Interviewer: An arginine on a strand stands out among the many lysines of this site, which belongs to a Ger(x)C family spore germination C-terminal domain-containing protein from Bacillaceae.

The target sequence is: MNTSAVFKGTKFKAVLNRDETRLLNELLNPKKTTLINVGKGKNQFYISAGNTKTDMKIVVPKNKKPYVDVHIKVKGFIEESKKSLYQDRELKEYEKKASIIMSSRTKKFLERLQELNVDPLGLELNYQAKYGVTKKVIDKWEEIYPKLELRVKSEVILKGTCTIY

The starting minibinder, 72 residues long, is: MRVSKKTERLLVELAEEIAENGNDVALEAYKIANDLQFDGRSKDEIAEAVMRYLKEKSGSLYERFKRVLEAQ

Predicted complex (target, then binder):
């Protein structure tokens, strides 16, 4: 399935495009192998990622704006490389670029979910686990979620090229 | 006018520059912003730090991004 529908309760809100659906699936299903496109034009490359870990921590400080810290760790290999061997310095450069691009894409996707007022990642459940499941907590979440500050950091670790195929 | 939207536009523009050109100055500027965000700095502080770094390291990026921040 190349697209997905998102709901708030029983109410249809939007169709996520192919790229958004892929990102949602990566965040929900960290053990599935996926192909990540990084960069543009002549700077474009692909990562085969097979083990993605995502941690999301909601913080509601007193008298300050609430935020969520999102940490994403991606381990993988460079795909479409003509090289059979990379120097550590070369891999570190690819890792840095991929990390920032992934952070930016994830942040924009989460902003889109906020704007639609949908929560397919289950951030409300994370909030309720900390504060309880009461009418007051549920109502407070509806106030917080559209205004939640999104702090996203990704760490990409590259092991080299994919030579098993 | 929301200062936080200007800072977010700056981060998007840095990420686009990195994706298109692999610019090392933009890469470091983004990292500076990201670290400051996780340190809990305000959006104003983050924007100031990024623009100061750009001004020191790349006048052309500084002027381009200054115009982005001034756009409506």
């Amino acid at each position: 399935m190349n697209t997905s529908a998102v709901f708030k309760g029983t109410k249809f809100k939007a169709v996520l495009n192919r790229d958004e659906t892929r990102l949602l699936n990566e965040l929900l299903n960290p053990k599935k192998t996926t192909l990540i496109n990084v960069g543009k034009g002549k700077n474009q490359f692909y990562i085969s990622a097979g083990n993605t870990k995502t941690d999301m921590k909601i913080v509601v400080p007193k008298n300050k704006k609430p935020y969520v810290d999102v940490h994403i760790k991606v381990k993988g290999f460079i795909e479409e490389s003509k090289k059979s061997l990379y120097q550590d310095r070369e891999l570190k450069e690819y890792e840095k670029k991929a990390s920032i691009i992934m952070s930016s894409r994830t942040k924009k996707f989460l902003e889109r979910l906020q704007e639609l007022n949908v929560d397919p990642l289950g951030l409300e459940l994370n909030y309720q686990a900390k504060y309880g499941v009461t009418k007051k907590v549920i109502d407070k979440w509806e106030e917080i979620y559209p205004k939640l500050e999104l702090r996203v950091k990704s760490e990409v670790i590259l092991k080299g090229t994919c030579t098993i195929y | 006018m929301r200062v936080s939207k200007k800072t977010e536009r700056l981060l998007v523009e840095l990420a686009e520059e990195i994706a298109e050109n692999g610019n090392d100055v933009a890469l470091e500027a983004y990292k500076i912003a990201n670290d400051l965000q996780f340190d809990g700095r305000s959006k104003d502080e983050i924007a100031e730090a990024v623009m100061r770094y750009l001004k020191e390291k790349s006048g052309s990026l500084y002027e381009r991004f200054k115009r982005v921040l001034e756009a409506q």

How do they meet?

Designer: Every structure and binding outcome discussed here is computed, not measured. That arginine, the target's Arg151, lies against Gln37 and Phe38 on the binder's second helix, while binder Asp35 pairs with target Lys153. The binder's first helix covers a target helix carrying Lys97, Ile100 and Ile101, and reaches a target loop at Lys40.

Interviewer: Would a variant with glutamate in place of the binder's Gly22 beat the starting design?

Designer: Probably not; it is predicted to fall far short. This loop glycine grazes target Asn43 and Lys97, and with glutamate no reliable binding arrangement emerges. The loop may need glycine's small size or backbone freedom.

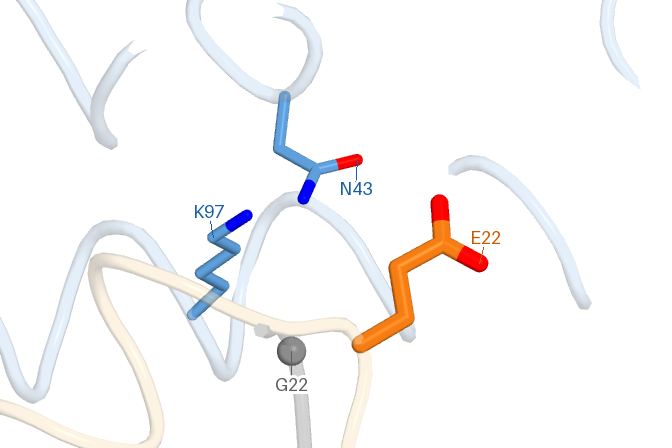
Glutamate in place of Gly22, with the old residue gray, the new one orange, and target Asn43 and Lys97 blue. Throughout, dashed lines are the polar contacts of just the one model drawn; the discussion ignores those that don't recur across predictions.

Interviewer: Would phenylalanine in place of Val12 be a step backward for this binder?

Designer: No, a predicted step forward, and it becomes the incumbent. On the first helix, valine rests against target Lys108, whereas phenylalanine only brushes target Ser104. Those contacts don't explain the gain.

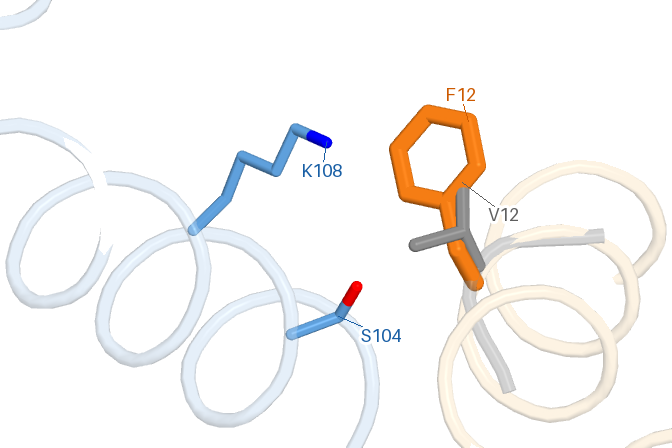
Phenylalanine in place of Val12, with target Ser104 and Lys108.

Interviewer: Is lysine in place of Ala19 a downgrade from the incumbent?

Designer: Yes, a large predicted downgrade. This first-helix alanine nestles against target Gly39, Lys40 and Ile101, making a backbone-to-backbone hydrogen bond with Lys40. The variant has no dependable placement, plausibly because a long, positive side chain crowds that close approach.

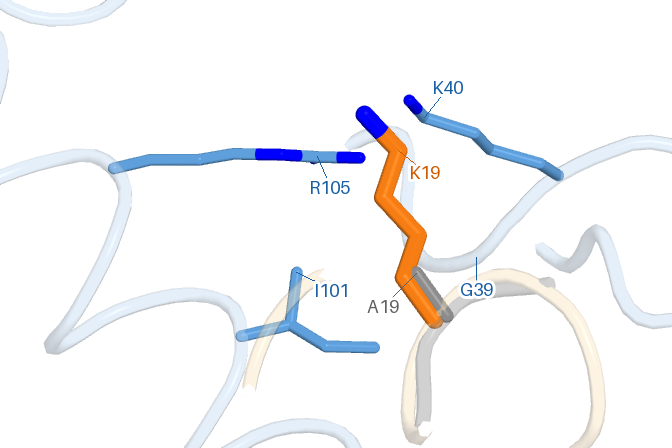
Lysine in place of Ala19, overlaid on the earlier pose, with target Gly39, Lys40, Ile101 and Arg105.

Interviewer: If built, would a variant with glutamate in place of Asp35 beat the incumbent?

Designer: Probably not; its computed binding is far worse. Aspartate's salt bridge to target Lys153 disappears, and glutamate finds no lasting partner. Binder Asn34, Gln37 and Phe38 also lose hydrogen bonds to the target strand. The charge is unchanged, so side-chain length seems to matter.

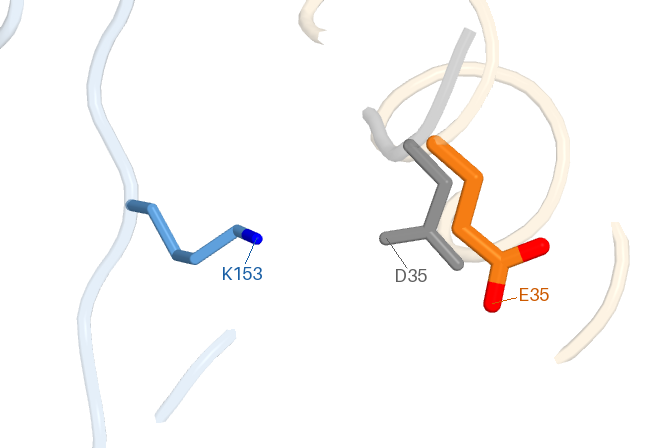
Glutamate in place of Asp35, with target Lys153.

Interviewer: Would lysine in place of Gln37 set the binder back?

Designer: Yes, predicted binding worsens sharply. Glutamine hydrogen-bonds to target Lys107 and Glu149 and leans on Arg151; with lysine, the complex becomes uncertain. An amide both donates and accepts hydrogen bonds, which may suit these mixed charges better than another positive group.

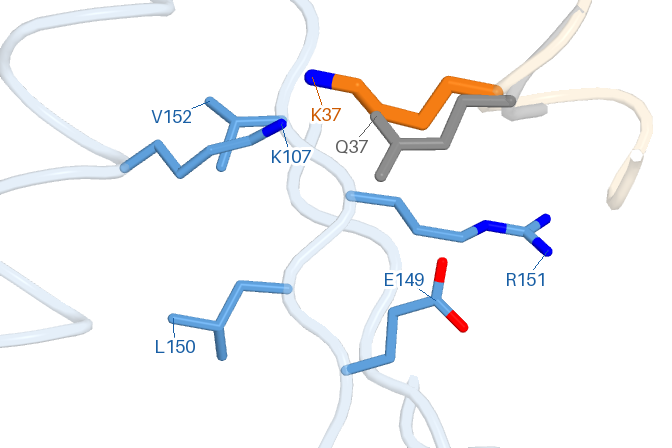
Lysine in place of Gln37, overlaid on the earlier pose, with target Lys107, Glu149 and Arg151.

Interviewer: Should methionine in place of the binder's Phe38 count as a downgrade?

Designer: Yes, a severe one in the predictions. Phenylalanine spreads across target Asp69, His71, Arg151, Val152 and Lys153, with a backbone hydrogen bond to Arg151. Methionine yields no trustworthy pose, suggesting that a flexible chain substitutes poorly for a flat ring on these strands.

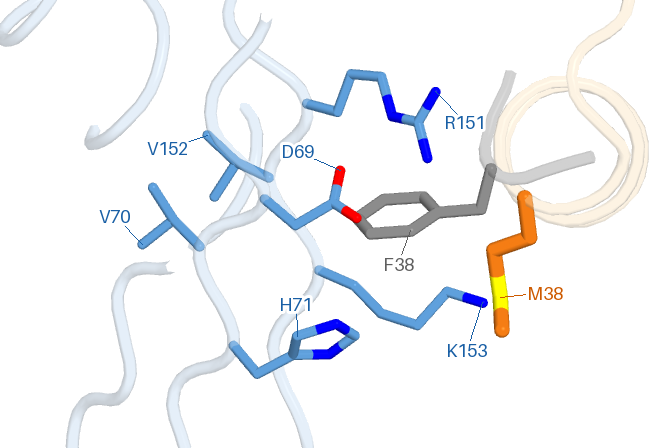
Methionine in place of Phe38, overlaid on the earlier pose, with target Asp69, His71, Arg151 and Lys153.

Interviewer: Would a variant with arginine in place of Glu20 outbind the incumbent?

Designer: Probably not; it is expected to trail badly. Ending the first helix, glutamate lies against target Lys40 and has a backbone hydrogen bond to target Asn43. Arginine leaves the docking unresolved, perhaps through repulsion from that lysine.

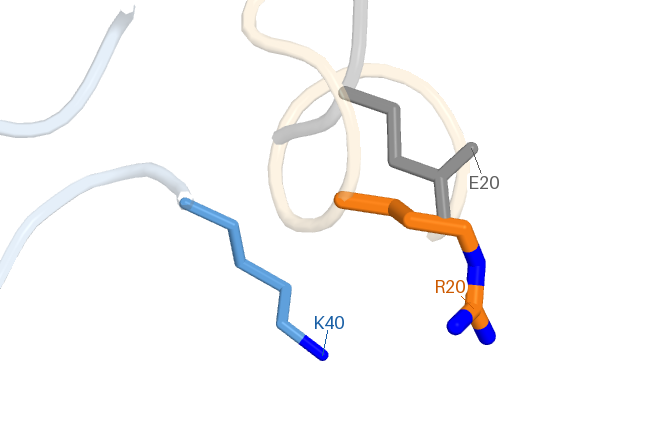
Arginine in place of Glu20, with target Lys40.

Interviewer: Is proline in place of Asp24 a step backward for the binder?

Designer: Yes, modelled binding worsens. Aspartate, early in the second helix, sits near the like charge of target Glu93. Proline removes that pairing but makes no stable contact, and binder Asp35 loses its bridge to target Lys153. Proline may shift how the helix sits.

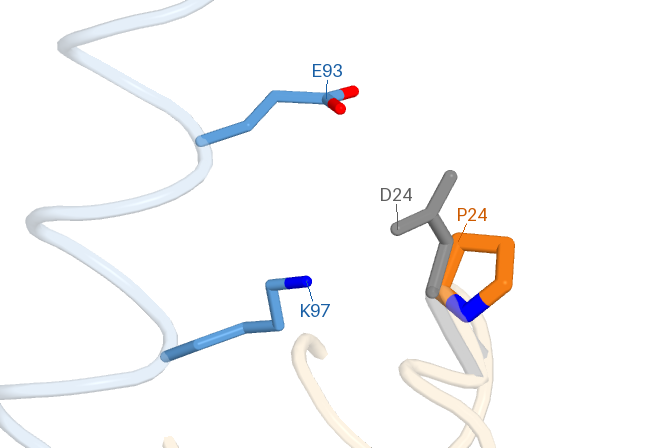
Proline in place of Asp24, with target Glu93 and Lys97.

Interviewer: Would you call tyrosine in place of Phe38 a downgrade from the incumbent?

Designer: Yes, a steep predicted downgrade. Phenylalanine's broad contact around target His71 and Arg151 gives way to no convincing complex. Tyrosine adds only a hydroxyl, so a ring alone seems insufficient; the polar tip may lack room or a partner.

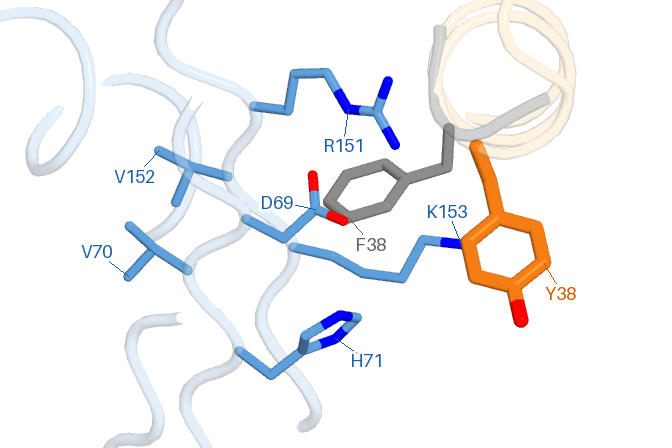
Tyrosine in place of Phe38, overlaid on the earlier pose, with target Asp69, His71, Arg151 and Lys153.

Interviewer: Could a variant with tryptophan in place of Gly22 beat the incumbent?

Designer: Probably not; it is predicted to be much worse. Glycine's light contact with target Asn43 and Lys97 is replaced by an uncertain arrangement. Acidic and aromatic replacements fare alike, consistent with a loop that needs glycine's compactness or flexibility.

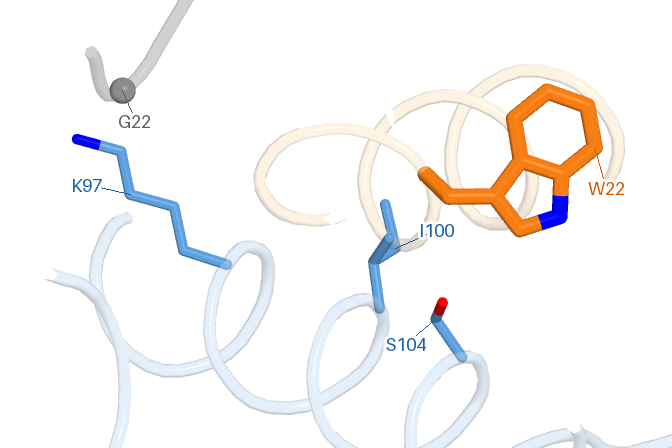
Tryptophan in place of Gly22, overlaid on the earlier pose, with target Lys97, Ile100 and Ser104.

Interviewer: Take alanine in place of Ile18, valine in place of Ala19 and tyrosine in place of Lys31 together. Does the binder lose ground?

Designer: Yes, computed binding worsens greatly. Isoleucine covers target Lys97, Ile100 and Ile101, while alanine just skims Ile100. Valine meets target Val38, Lys97 and Ile100 but lacks the backbone bond to Lys40. Tyrosine, where lysine only grazes target Ile100, presses against it and Lys96, hydrogen-bonding to the latter's backbone.

The salt bridge with target Lys40 passes from binder Glu16 to Glu20, while binder Leu27 and Gln37 lose contacts with target Lys97 and Glu149, respectively. No single mutation can be blamed.

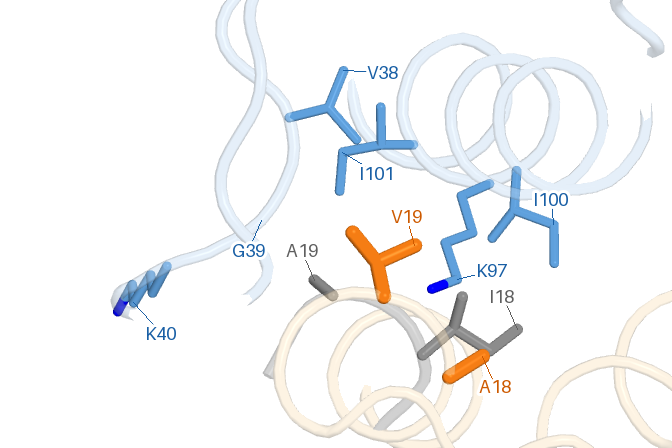
Valine in place of Ala19 and alanine in place of Ile18, with target Val38, Lys40, Lys97, Ile100 and Ile101.

Interviewer: Is arginine in place of the binder's Ala15 a downgrade?

Designer: Yes, a major one as modelled. This first-helix alanine lightly touches target Ile100, Ile101 and Ser104. With arginine there is no credible pose, possibly because the facing helices leave little room.

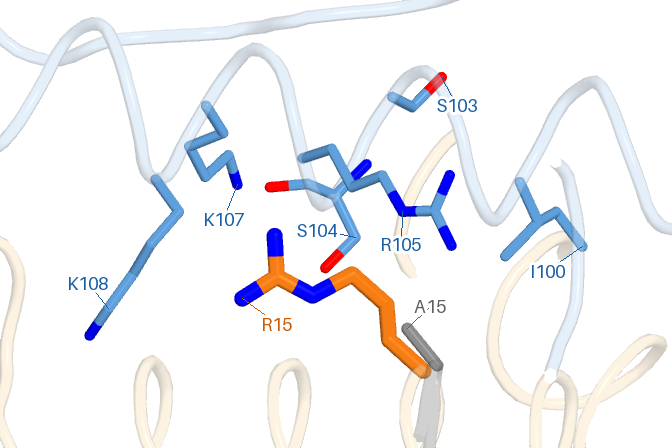
Arginine in place of Ala15, overlaid on the earlier pose, with target Ile100, Ser104, Lys107 and Lys108.

Interviewer: Would a variant with valine in place of Ile18 beat the incumbent?

Designer: Most likely, yes; it is predicted to bind better and is carried forward. Of isoleucine's target partners, Lys97, Ile100 and Ile101, valine keeps Lys97, and binder Leu27 also loses target Ile100. A smaller branched side chain might ease the first helix's fit, but the contacts don't establish why.

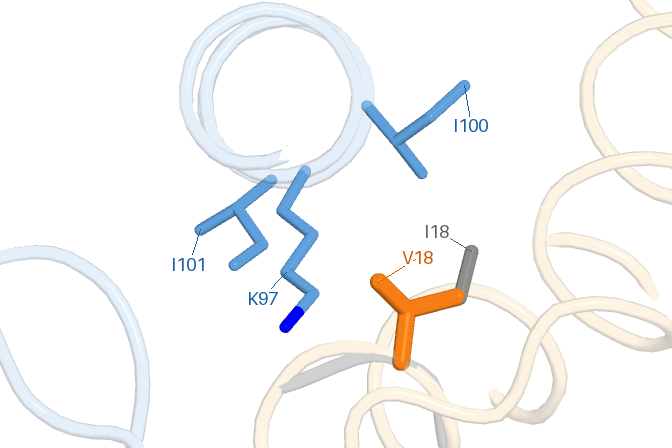
Valine in place of Ile18, with target Lys97, Ile100 and Ile101.

Interviewer: Would glutamate in place of Ser60 move the binder backward?

Designer: No, the prediction is more like standing still, so serine stays. Neither residue steadily contacts the target from the fourth helix. Binder Asp24 no longer sits near target Glu93, without evident benefit.

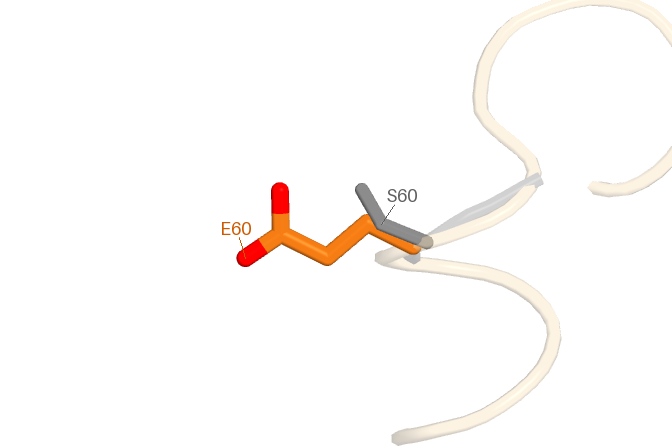
Glutamate in place of Ser60, with no target residue close enough to draw.

Interviewer: Is a variant combining glycine in place of Leu10, alanine in place of Asp39 and methionine in place of Lys43 a downgrade from the incumbent?

Designer: No, a predicted upgrade, and all three mutations are kept. Binder positions 10 and 39 have no persistent target contact before or after. On the third helix, Lys43 forms a salt bridge with target Glu149 but sits near positive target Lys107; methionine merely brushes Glu149. Binder Gln37 gains a hydrogen bond to the backbone of target Leu150. Relief of repulsion may help, though no mutation is tested alone.

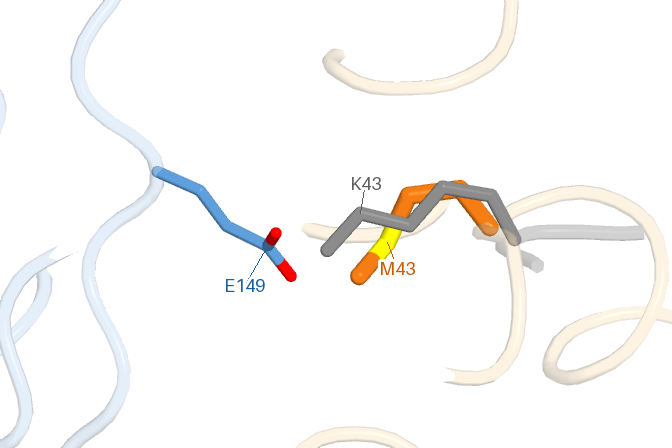
Methionine in place of Lys43, with target Glu149.

Interviewer: On this new background, would methionine in place of Phe38 beat the incumbent?

Designer: Probably not; predicted binding falls far short. Methionine still touches target Arg151, Val152 and Lys153, but loses Asp69, His71 and the backbone hydrogen bond. Binder Asp35 loses its salt bridge, and binder Gln37 its hold on target Glu149 and Arg151. The ring may therefore steady its neighbours too.

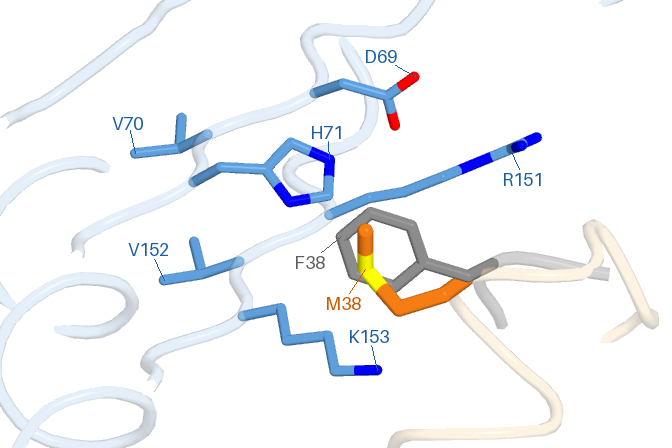
Methionine in place of Phe38, with target Asp69, His71, Arg151, Val152 and Lys153.

Interviewer: And would arginine in place of Ala15 be a step backward for this incumbent?

Designer: Yes, expected binding drops heavily. Alanine's slight contacts with target Ile100, Ile101 and Ser104 again give way to an unresolved complex. A lightly touching residue may still have no room to grow.

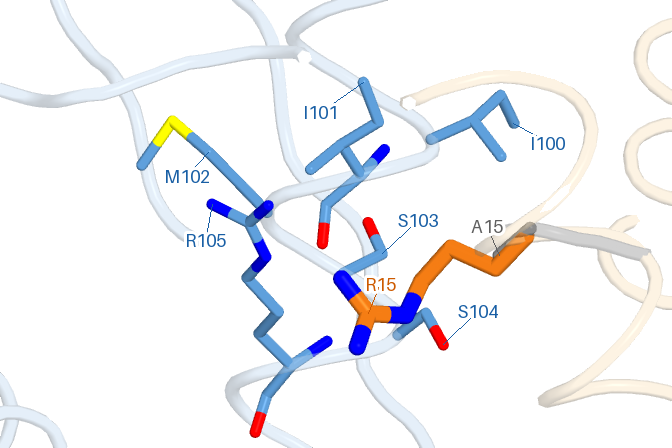
Arginine in place of Ala15, overlaid on the earlier pose, with target Ile100, Ile101, Ser104 and Arg105.

Interviewer: Should glutamate in place of the binder's Lys31 be considered a downgrade?

Designer: No, essentially a lateral move in the predictions, so the incumbent stays. Lysine grazes target Ile100 from the second helix; glutamate rests against it and forms a salt bridge with target Lys96. Binder Phe12 also gains contact with target Lys107. Why these additions bring no gain is unclear.

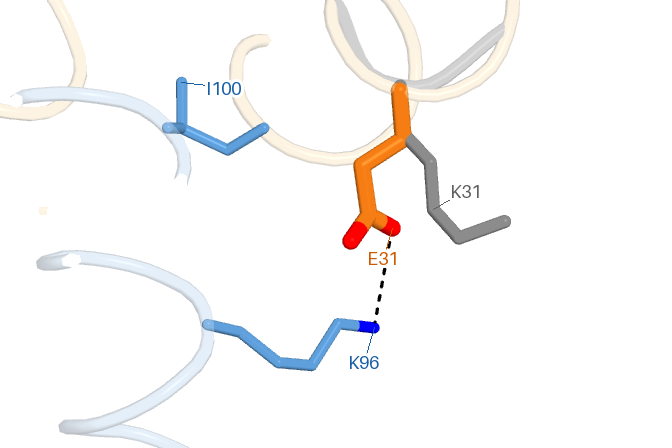
Glutamate in place of Lys31, with target Lys96 and Ile100.

Interviewer: Which design comes out best overall?

Designer: The one carrying Gly10, Phe12, Val18, Ala39 and Met43, which is predicted to bind far better than the start. In its confidently modelled interface, Phe12 lies against target Lys108, and Val18 against target Lys97 and Ile101.

Its sequence is: MRVSKKTERGLFELAEEVAENGNDVALEAYKIANDLQFAGRSMDEIAEAVMRYLKEKSGSLYERFKRVLEAQ

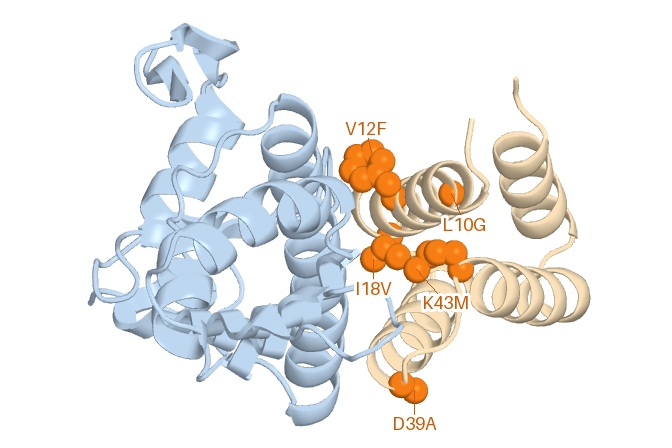
The whole final complex, with the target pale blue, the binder pale orange, and side chains that differ from the start as orange spheres.

Interviewer: So what does this target want from a binder?

Designer: Along the target's strands, the predictions favor phenylalanine at binder position 38, glutamine's amide at 37, and a short aspartate at 35 for target Lys153. Against the target's helix and loop, they favor small alanines at binder positions 15 and 19, valine at 18 and phenylalanine at 12, with glycine in the loop at 22. The binder's acidic Glu8, Glu16 and Glu20 remain near target lysines, and a neutral residue at 43 may help.

They argue against adding positive side chains at binder positions 15, 19, 20 or 37, or proline at 24. Even conservative mutations at 35 and 38 are costly in the predictions, while an extra salt bridge need not improve anything.